The target was the formate dehydrogenase F4B subunit from Rhodobacterales.

Target sequence: MSLAAQNQEDRLLSLASDLVDRTPEPPSFLGAGIMAAAALDLAHDSRSFARKLEIAHALVLRECVTLAEDLGLIEIDDRQDRSQRLFFRLSDLGRSRVSACVTG

Starting nanobody, numbered sequentially along its chain: EVQLVESGGGLVQPGGSLRLSCAASDYSIRFFDMGWYRQAPGKGREFVAAISYSGSTNYADSVKGRFTISRDNSKNTVYLQMNSLRAEDTAVYYCAAGVGSPTEYDYWGQGTQVTVSS

Computed backbone of the complex, before any changes:
């Protein structure tokens, strides 16, 4: 793992921690990691996130659904094909939560 | 899939100590809450200790002050230090990992036997 990739992971984990700490009705830490990845342009789909962060893809898929359907913090742009890959981006609410962590 | 492998169990006298390890393979535990459970013969599985992704810990009353859970994400491993062991601590000890609630674990190890006997 390169130094640049480790720095990106550290930025992701730091933002994820802030999101959990500062968000009313917070996401799980994995969910916050997914949001952070989208915000930092580190991943926009479930398989890329799972590979980069060394997490089982099935857990990432389940968490994406929770973030989108239960919490409204992301939007799923494209889902399900034979690859079982979800494409995601922050919702307006998700962007608001991230902005609150960056400015505050 | 995450595979959890417990080790460190064995036979120990009352008052002794053991350190259990739970090593994860293939996937990082960085995002997981981790826990230890135990099951004695003829009894249900009972909670022992948990450690969150951030390092916050929680213990069953029966083990507080005697057992310590810890994690080392760089080694992908969780530990249970068991001191002042008693006969009632005899059980198979299971490691568990999950995201979200500590009561909803996605992965379980196969267990390691701890026997406290004279």
């Amino acid at each position: 793992m390169s130094l640049a990739a480790q720095n990106q992971e550290d930025r992701l984990l730091s933002l994820a921690s802030d999101l959990v700490d500062r968000t009313p009705e917070p996401p799980s830490f994995l969910g916050a990691g997914i949001m952070a990845a989208a915000a930092l342009d580190l991943a926009h789909d479930s398989r890329s996130f799972a590979r980069k962060l060394e997490i089982a893809h099935a857990l990432v898929l389940r968490e994406c659904v929770t973030l989108a359907e239960d919490l409204g913090l992301i939007e799923i742009d494209d889902r399900q094909d034979r690859s079982q890959r979800l494409f995601f981006r922050l919702s307006d609410l998700g962007r608001s939560r991230v902005s609150a962590c960056v400015t505050g | 899939e995450v595979q959890l492998v417990e080790s460190g169990g064995g036979l120990v006298q009352p008052g002794g100590s053991l350190r259990l390890s739970c090593a994860a393979s293939d996937y990082s535990i960085r995002f997981f809450d981790m826990g230890w459970y135990r099951q004695a013969p003829g009894k249900g599985r009972e909670f022992v200790a948990a450690i969150s992704y951030s390092g916050s810990t929680n213990y069953a009353d029966s083990v507080k002050g005697r057992f310590t859970i810890s994690r080392d994400n760089s080694k992908n491993t969780v530990y249970l230090q068991m001191n002042s062991l008693r006969a009632e601590d005899t059980a198979v000890y299971y490691c568990a990992a999950g995201v979200g609630s500590p009561t909803e674990y996605d992965y379980w190890g196969q267990g390691t036997q701890v026997t406290v006997s004279s």

All structures and binding effects described here were computed, and none was measured.

The first mutant modified CDR1 through Y27I+S28K+F31Y, and its predicted affinity fell sharply relative to the starting design, which served as the reference. In that design, binder Y27 lay against target E54, I55 and A56, and binder S28 shared a backbone hydrogen bond with target E54. Binder F31 sat among target L13, F29, L30, L53 and I55. The mutant could not be placed reliably on the target. A hydroxyl may have been costly in the hydrophobic surroundings of F31, but the three mutations could not be judged separately.

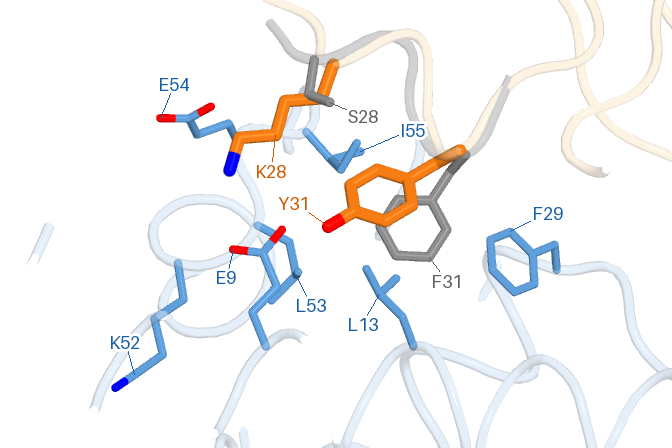
Binder mutations F31Y and S28K, laid onto the earlier design's pose near target L13, F29, L53, E54 and I55, with old side chains in gray, new ones in orange and target residues in blue. Only one of the repeated predictions is pictured each time, with dashes for its possible hydrogen bonds; some don't hold up in repeat predictions, and the text doesn't count them.

The binder bearing D33S+V99D+G100R was predicted to stick to the target far worse than the reference. Binder D33 in CDR1 and G100 in CDR3 had made no steady contact, whereas V99, also in CDR3, had rested on target L30. No dependable binding geometry emerged. Putting a carboxylate against a leucine was a plausible cause, although either of the other mutations could have disturbed the loops.

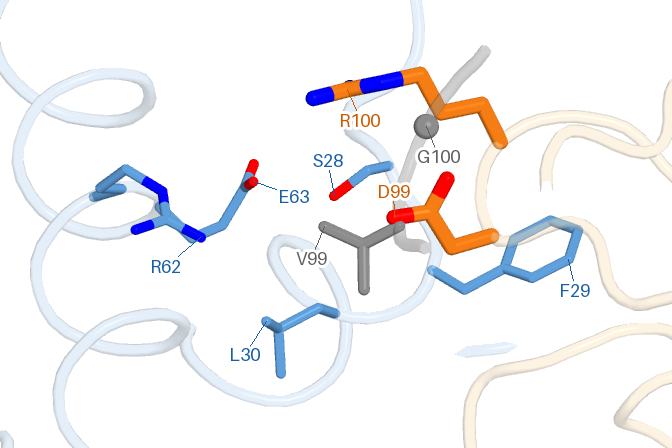
Binder mutations V99D and G100R, with target S28, F29, L30, R62 and E63.

The single mutation D106N greatly weakened predicted affinity for the target. Binder D106, in CDR3, had formed a salt bridge with target R62, and with asparagine there the position of the binder became uncertain. Asparagine has nearly the size and shape of aspartate but no charge, so the result suggested that the negative charge mattered at this site.

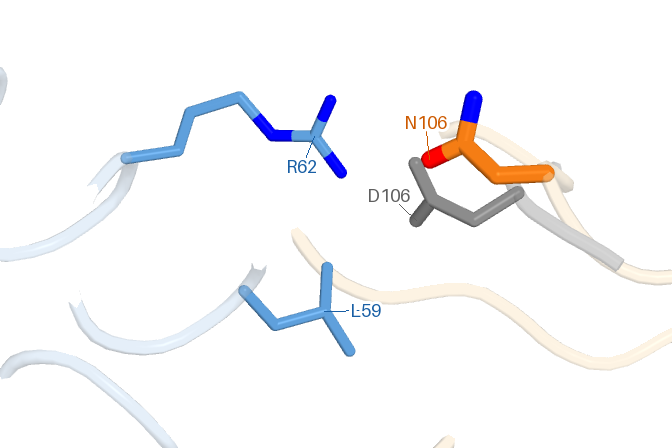
Binder mutation D106N beside target L59 and R62.

The computed effect of R30F on affinity was strongly detrimental. Binder R30, in CDR1, had leaned on target L13 and F29, and the mutant gave no trustworthy complex. Those hydrophobic neighbors might have seemed suited to phenylalanine. Arginine, however, can lay its flexible stem on such a surface while keeping its charged tip in water, an arrangement that a rigid ring perhaps could not reproduce.

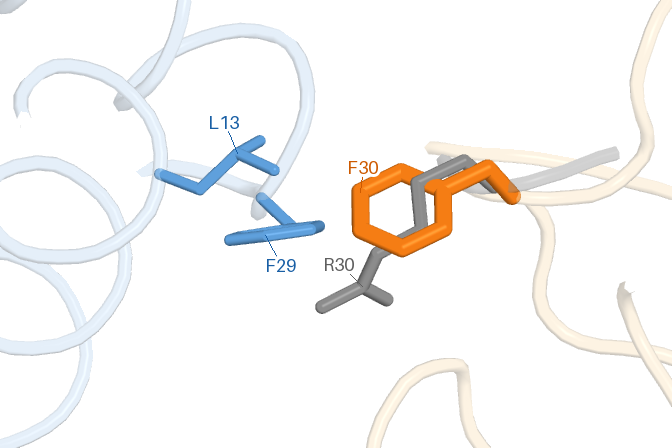
Binder mutation R30F beside target L13 and F29.

The S54N mutant was expected to bind the target more tightly than the reference. Neither the old serine nor the new asparagine at this CDR2 position touched the target consistently, so the contacts did not explain the gain. An effect on the shape of the loop next to binder Y53 was possible. S54N was carried forward in the new reference.

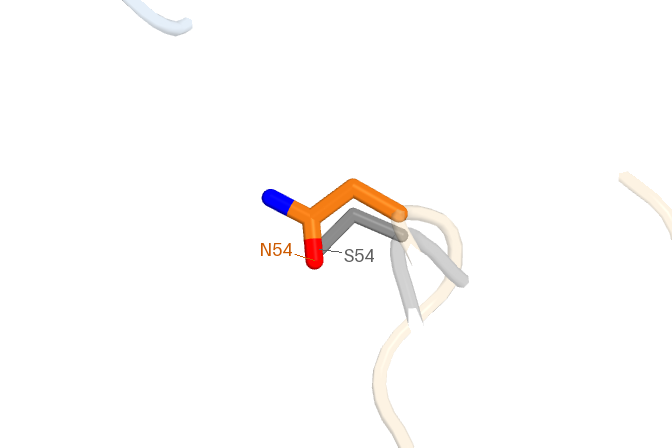
Binder mutation S54N, with no target residue close enough to be drawn.

When the binder was modified through Y27L, its modelled affinity dropped steeply. The CDR1 tyrosine had covered the target loop formed by E54, I55 and A56, and the leucine mutant had no well-defined placement. Leucine kept hydrophobic character but gave up the reach, flat ring and hydroxyl of tyrosine. Together with the earlier mutant containing Y27I, this suggested that a branched aliphatic side chain was a poor substitute here.

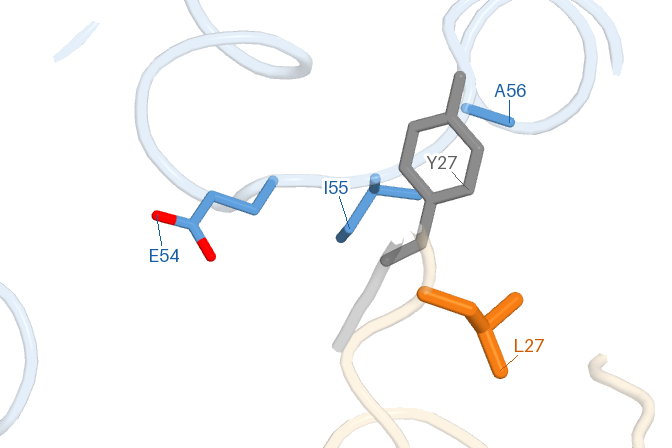
Binder mutation Y27L with target E54, I55 and A56.

The binder carrying S56K was predicted to hold the target about as well as the reference. This CDR2 position made no lasting contact as either serine or lysine, so the added length and positive charge were probably accommodated in solvent. The mutation was not kept.

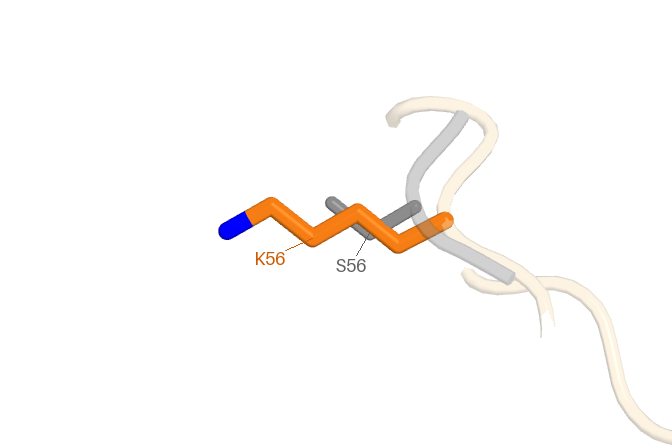
Binder mutation S56K, with no target residue near enough to appear.

D106E severely weakened computed affinity for the target. Like the aspartate before it, binder E106 formed a salt bridge with target R62, so the contacts alone did not account for the loss. The extra methylene may have forced a strained side chain or shifted CDR3. Read alongside D106N, the result implied that this site needed both the charge and the short reach of aspartate.

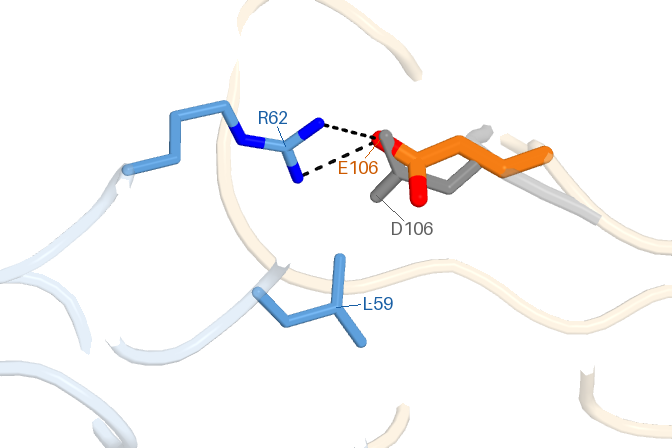
Binder mutation D106E with target L59 and R62.

The predicted effect of Y53F on affinity was detrimental. Binder Y53, in CDR2, had rested against target F29. Phenylalanine kept that contact and also reached target V20, yet the wider hydrophobic contact brought no benefit. The tyrosine hydroxyl may have suited a partly exposed site near target D21, although no hydrogen bond had been identified for it.

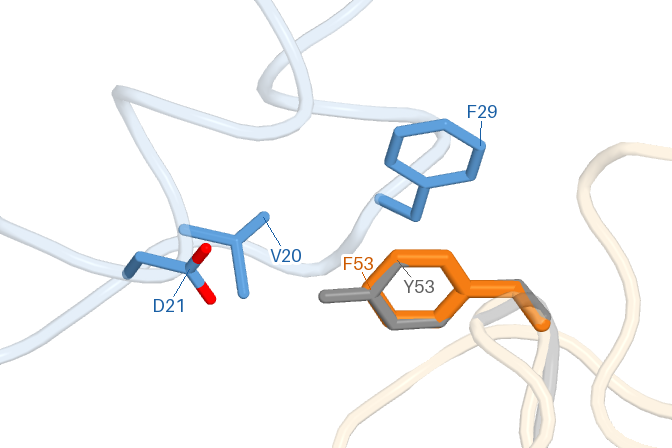
Binder mutation Y53F with target V20, D21 and F29.

The N58D+V99D+P102A mutant was expected to bind much less tightly than the reference. Binder N58 in CDR2 and P102 in CDR3 had no stable partner on the target, leaving V99, against target L30, as the only interface residue changed. The mutant's binding mode was unresolved. Suspicion again fell on V99D, but removing a proline could also have loosened CDR3.

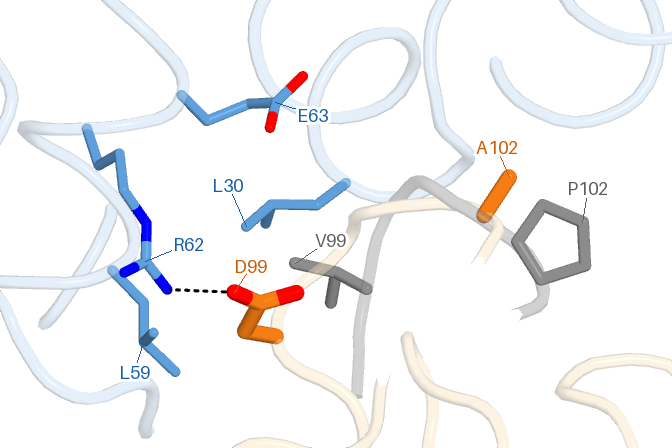
Binder mutations V99D and P102A, with target L30, L59, R62 and E63.

The binder was next modified through R30Y+F32L+Y53R, and its predicted affinity fell a long way. In the reference, binder R30 contacted target L13, binder F32 in CDR1 contacted target L59, and binder Y53 contacted target F29. No reliable complex was obtained to show what replaced these interactions. The aromatic ring at position 30 recalled R30F, but with three interface residues changed together, the loss could not be assigned to any one.

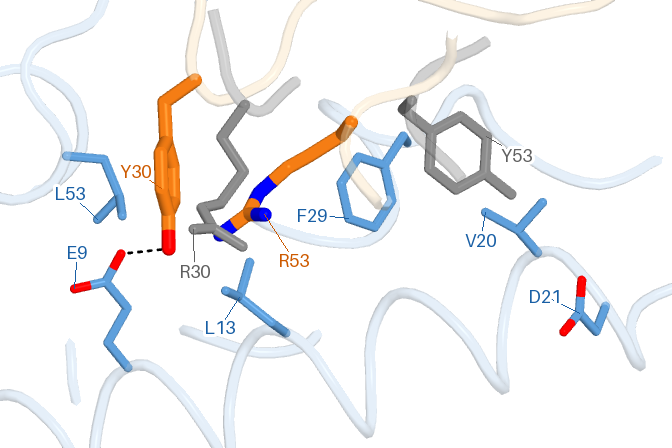
Binder mutations R30Y and Y53R, with target E9, L13, V20, D21, F29 and L53.

The binder bearing V99D+G100Y+T103S was modelled as sticking far less well than the reference. All three mutations lay in CDR3, where V99 had sat on target L30, G100 had just grazed target S28, and T103 had made no persistent contact. The mutant found no convincing position on the target. It shared V99D with two earlier mutants that behaved alike, though a bulky tyrosine in place of glycine could have added a penalty of its own.

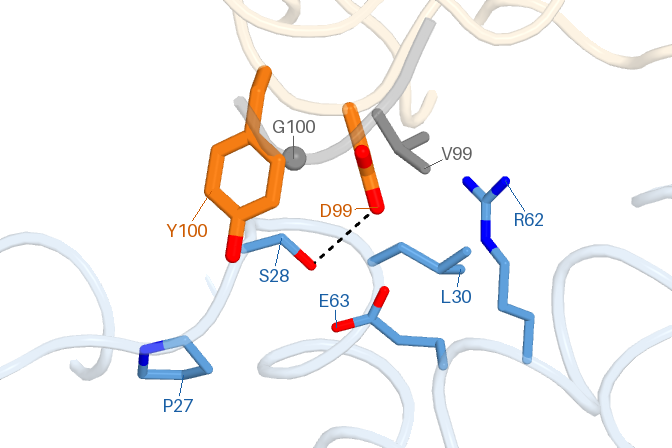
Binder mutations V99D and G100Y, with target P27, S28, L30, R62 and E63.

The combination I29L+G98R+G100S improved predicted affinity for the target. Binder positions 29 in CDR1 and 98 in CDR3 had no steady target contact before or after, and binder S100 brushed target S28 as lightly as the glycine had. Binder Y27 even lost its contact with target E54. The contacts therefore did not explain the gain. Replacing two glycines may have stiffened CDR3 in a useful shape, but none of the mutations was tested alone. All three joined S54N in the reference.

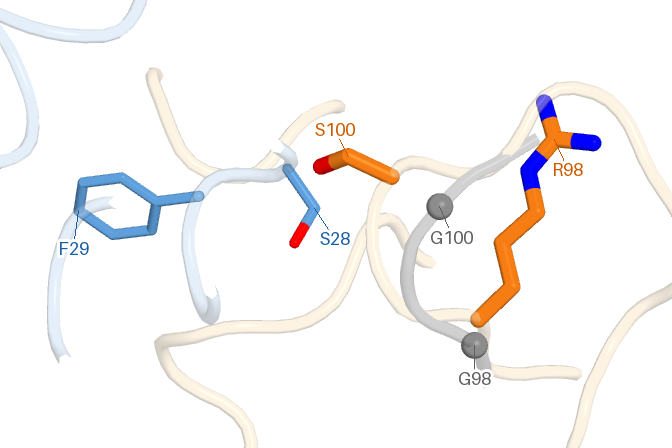
Binder mutations G100S and G98R, with target S28 and F29.

The effect of Y53D on modelled affinity was highly detrimental. Aspartate still touched target F29, but a small charged group was probably a poor replacement for an aromatic ring against that phenylalanine, and it may also have been repelled by target D21. Elsewhere, binder R30 lost a salt bridge that it made with target E9 in the current reference. With Y53F, this pointed to a role for both the ring and the hydroxyl of tyrosine.

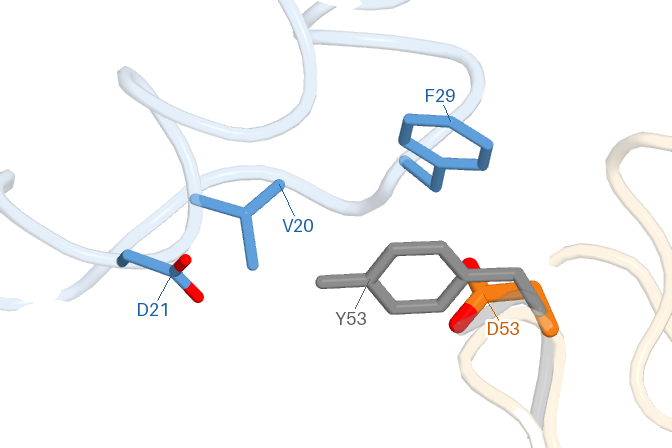
Binder mutation Y53D with target V20, D21 and F29.

The F32Y mutant was expected to bind the target far less tightly than the reference. The binder's ring lay against target L59 both before and after, so no lost contact explained the drop. The only chemical difference was a hydroxyl, which may have crowded the site or been partly buried without a hydrogen-bonding partner.

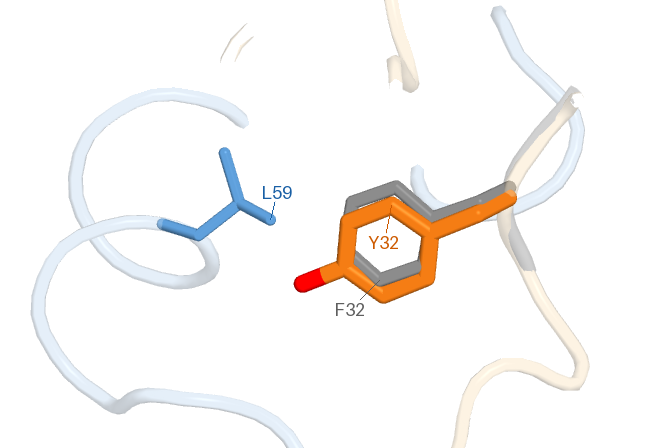
Binder mutation F32Y beside target L59.

With the binder modified through Y107I, computed affinity fell. Binder Y107, at the end of CDR3, had packed against target L59, whereas isoleucine only skimmed it. The shorter, branched side chain apparently could not cover the leucine as the ring had, despite being hydrophobic.

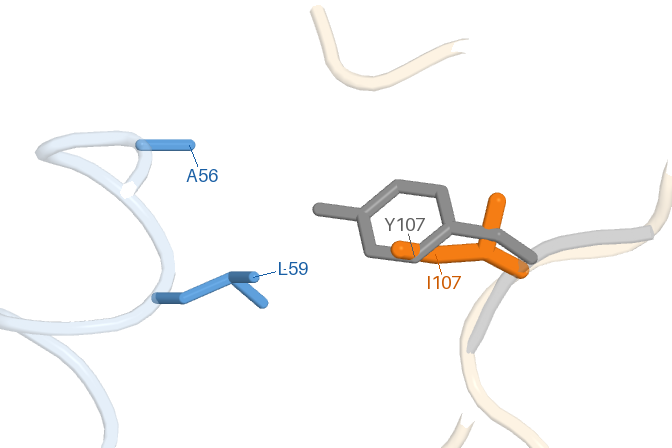
Binder mutation Y107I with target A56 and L59.

The binder carrying S28W+F31M+D106T was predicted to hold the target much more weakly than the reference. Binder S28 had lain against target E54 and hydrogen-bonded to its backbone, and binder F31 had occupied the cluster of target L13, F29, L30, L53 and I55. Binder D106 had paired with target R62. The mutant complex was too uncertain to interpret. Given D106N, losing the charge might have been enough, so the result said little about tryptophan or methionine individually.

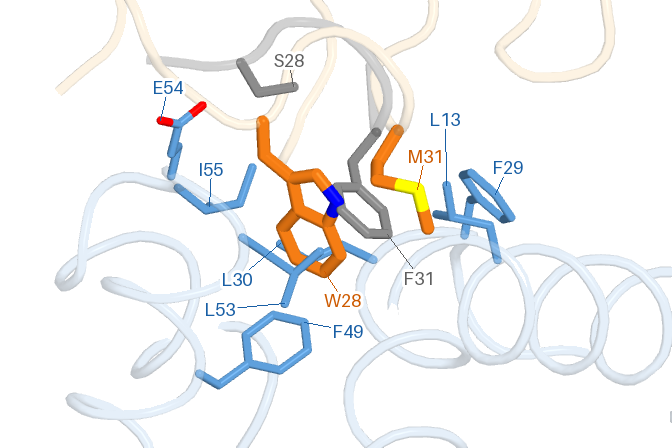
Binder mutations F31M and S28W, laid onto the earlier design's pose near target L13, F29, L30, F49, L53, E54 and I55.

V99D on its own greatly weakened predicted affinity for the target. Binder V99 had rested on target L30, and with aspartate there the binder again had no settled placement. This isolated the mutation shared by three earlier mutants and suggested that it could have sufficed for their losses, without clearing its companions. The likely cost was stripping water from a carboxylate next to a hydrophobic surface, perhaps along with repulsion from target E63.

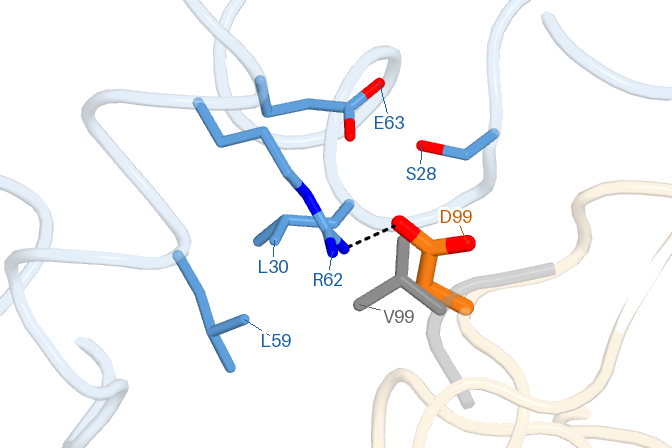
Binder mutation V99D with target S28, L30, L59, R62 and E63.

The predicted effect of F32L on affinity was beneficial. Leucine made only glancing contact with target L59, where phenylalanine had packed more fully. However, binder F31 now also reached target L12 and binder V99 reached target L59, while the salt bridge between binder R30 and target E9 was lost. A smaller nonpolar side chain may have let its neighbors settle closer, which would also fit the poor result with the larger, more polar tyrosine. The loss with R30Y+F32L+Y53R thus seemed more likely to stem from its other mutations, though the background differed. F32L was kept.

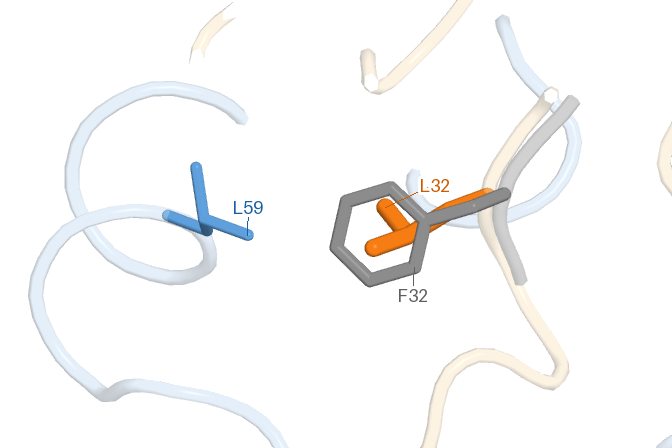
Binder mutation F32L beside target L59.

The best design overall carried I29L+F32L+S54N+G98R+G100S. It was predicted to bind far better than the starting nanobody, and its interface was modelled with confidence.

Final sequence: EVQLVESGGGLVQPGGSLRLSCAASDYSLRFLDMGWYRQAPGKGREFVAAISYNGSTNYADSVKGRFTISRDNSKNTVYLQMNSLRAEDTAVYYCAARVSSPTEYDYWGQGTQVTVSS

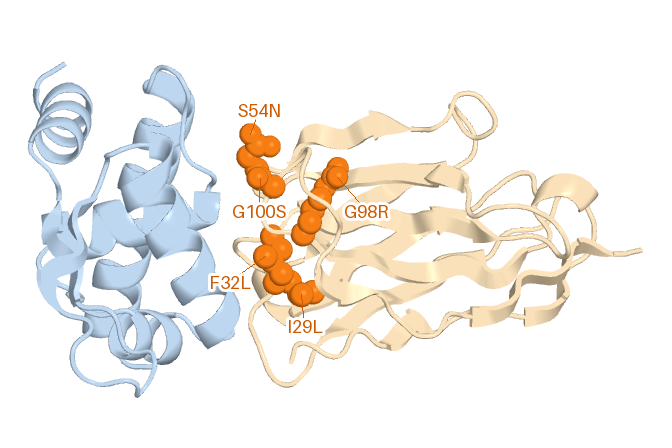
The whole final complex, with the target in pale blue, the binder in pale orange and the side chains that differ from the start as orange spheres.

Taken together, the predictions favored a binder that covered the target's hydrophobic surface and made a few well-placed polar interactions. Binder F31 sat among target L12, L13, F29, L30, L53 and I55, a setting suited to a large nonpolar ring, although that position was never mutated alone. Binder position 99 favored nonpolar valine against target L30 and L59. Tyrosine was preferred at binder position 27 against target I55 and A56, at 53 against target F29, and at 107 against target L59. Binder position 30 favored flexible arginine beside target L13. The polar links were the backbone hydrogen bond from binder S28 to target E54 and the salt bridge from binder D106 to target R62, where neither asparagine nor glutamate could stand in.

On the binder, the predictions argued against aspartate at 53 or 99, aliphatic replacements at 27 or 107, an aromatic ring at 30, and removing the hydroxyl at 53 or adding one at 32. They favored keeping the main contact residues and adjusting their surroundings, with a smaller nonpolar leucine at 32, asparagine at 54, and I29L+G98R+G100S taken as a set.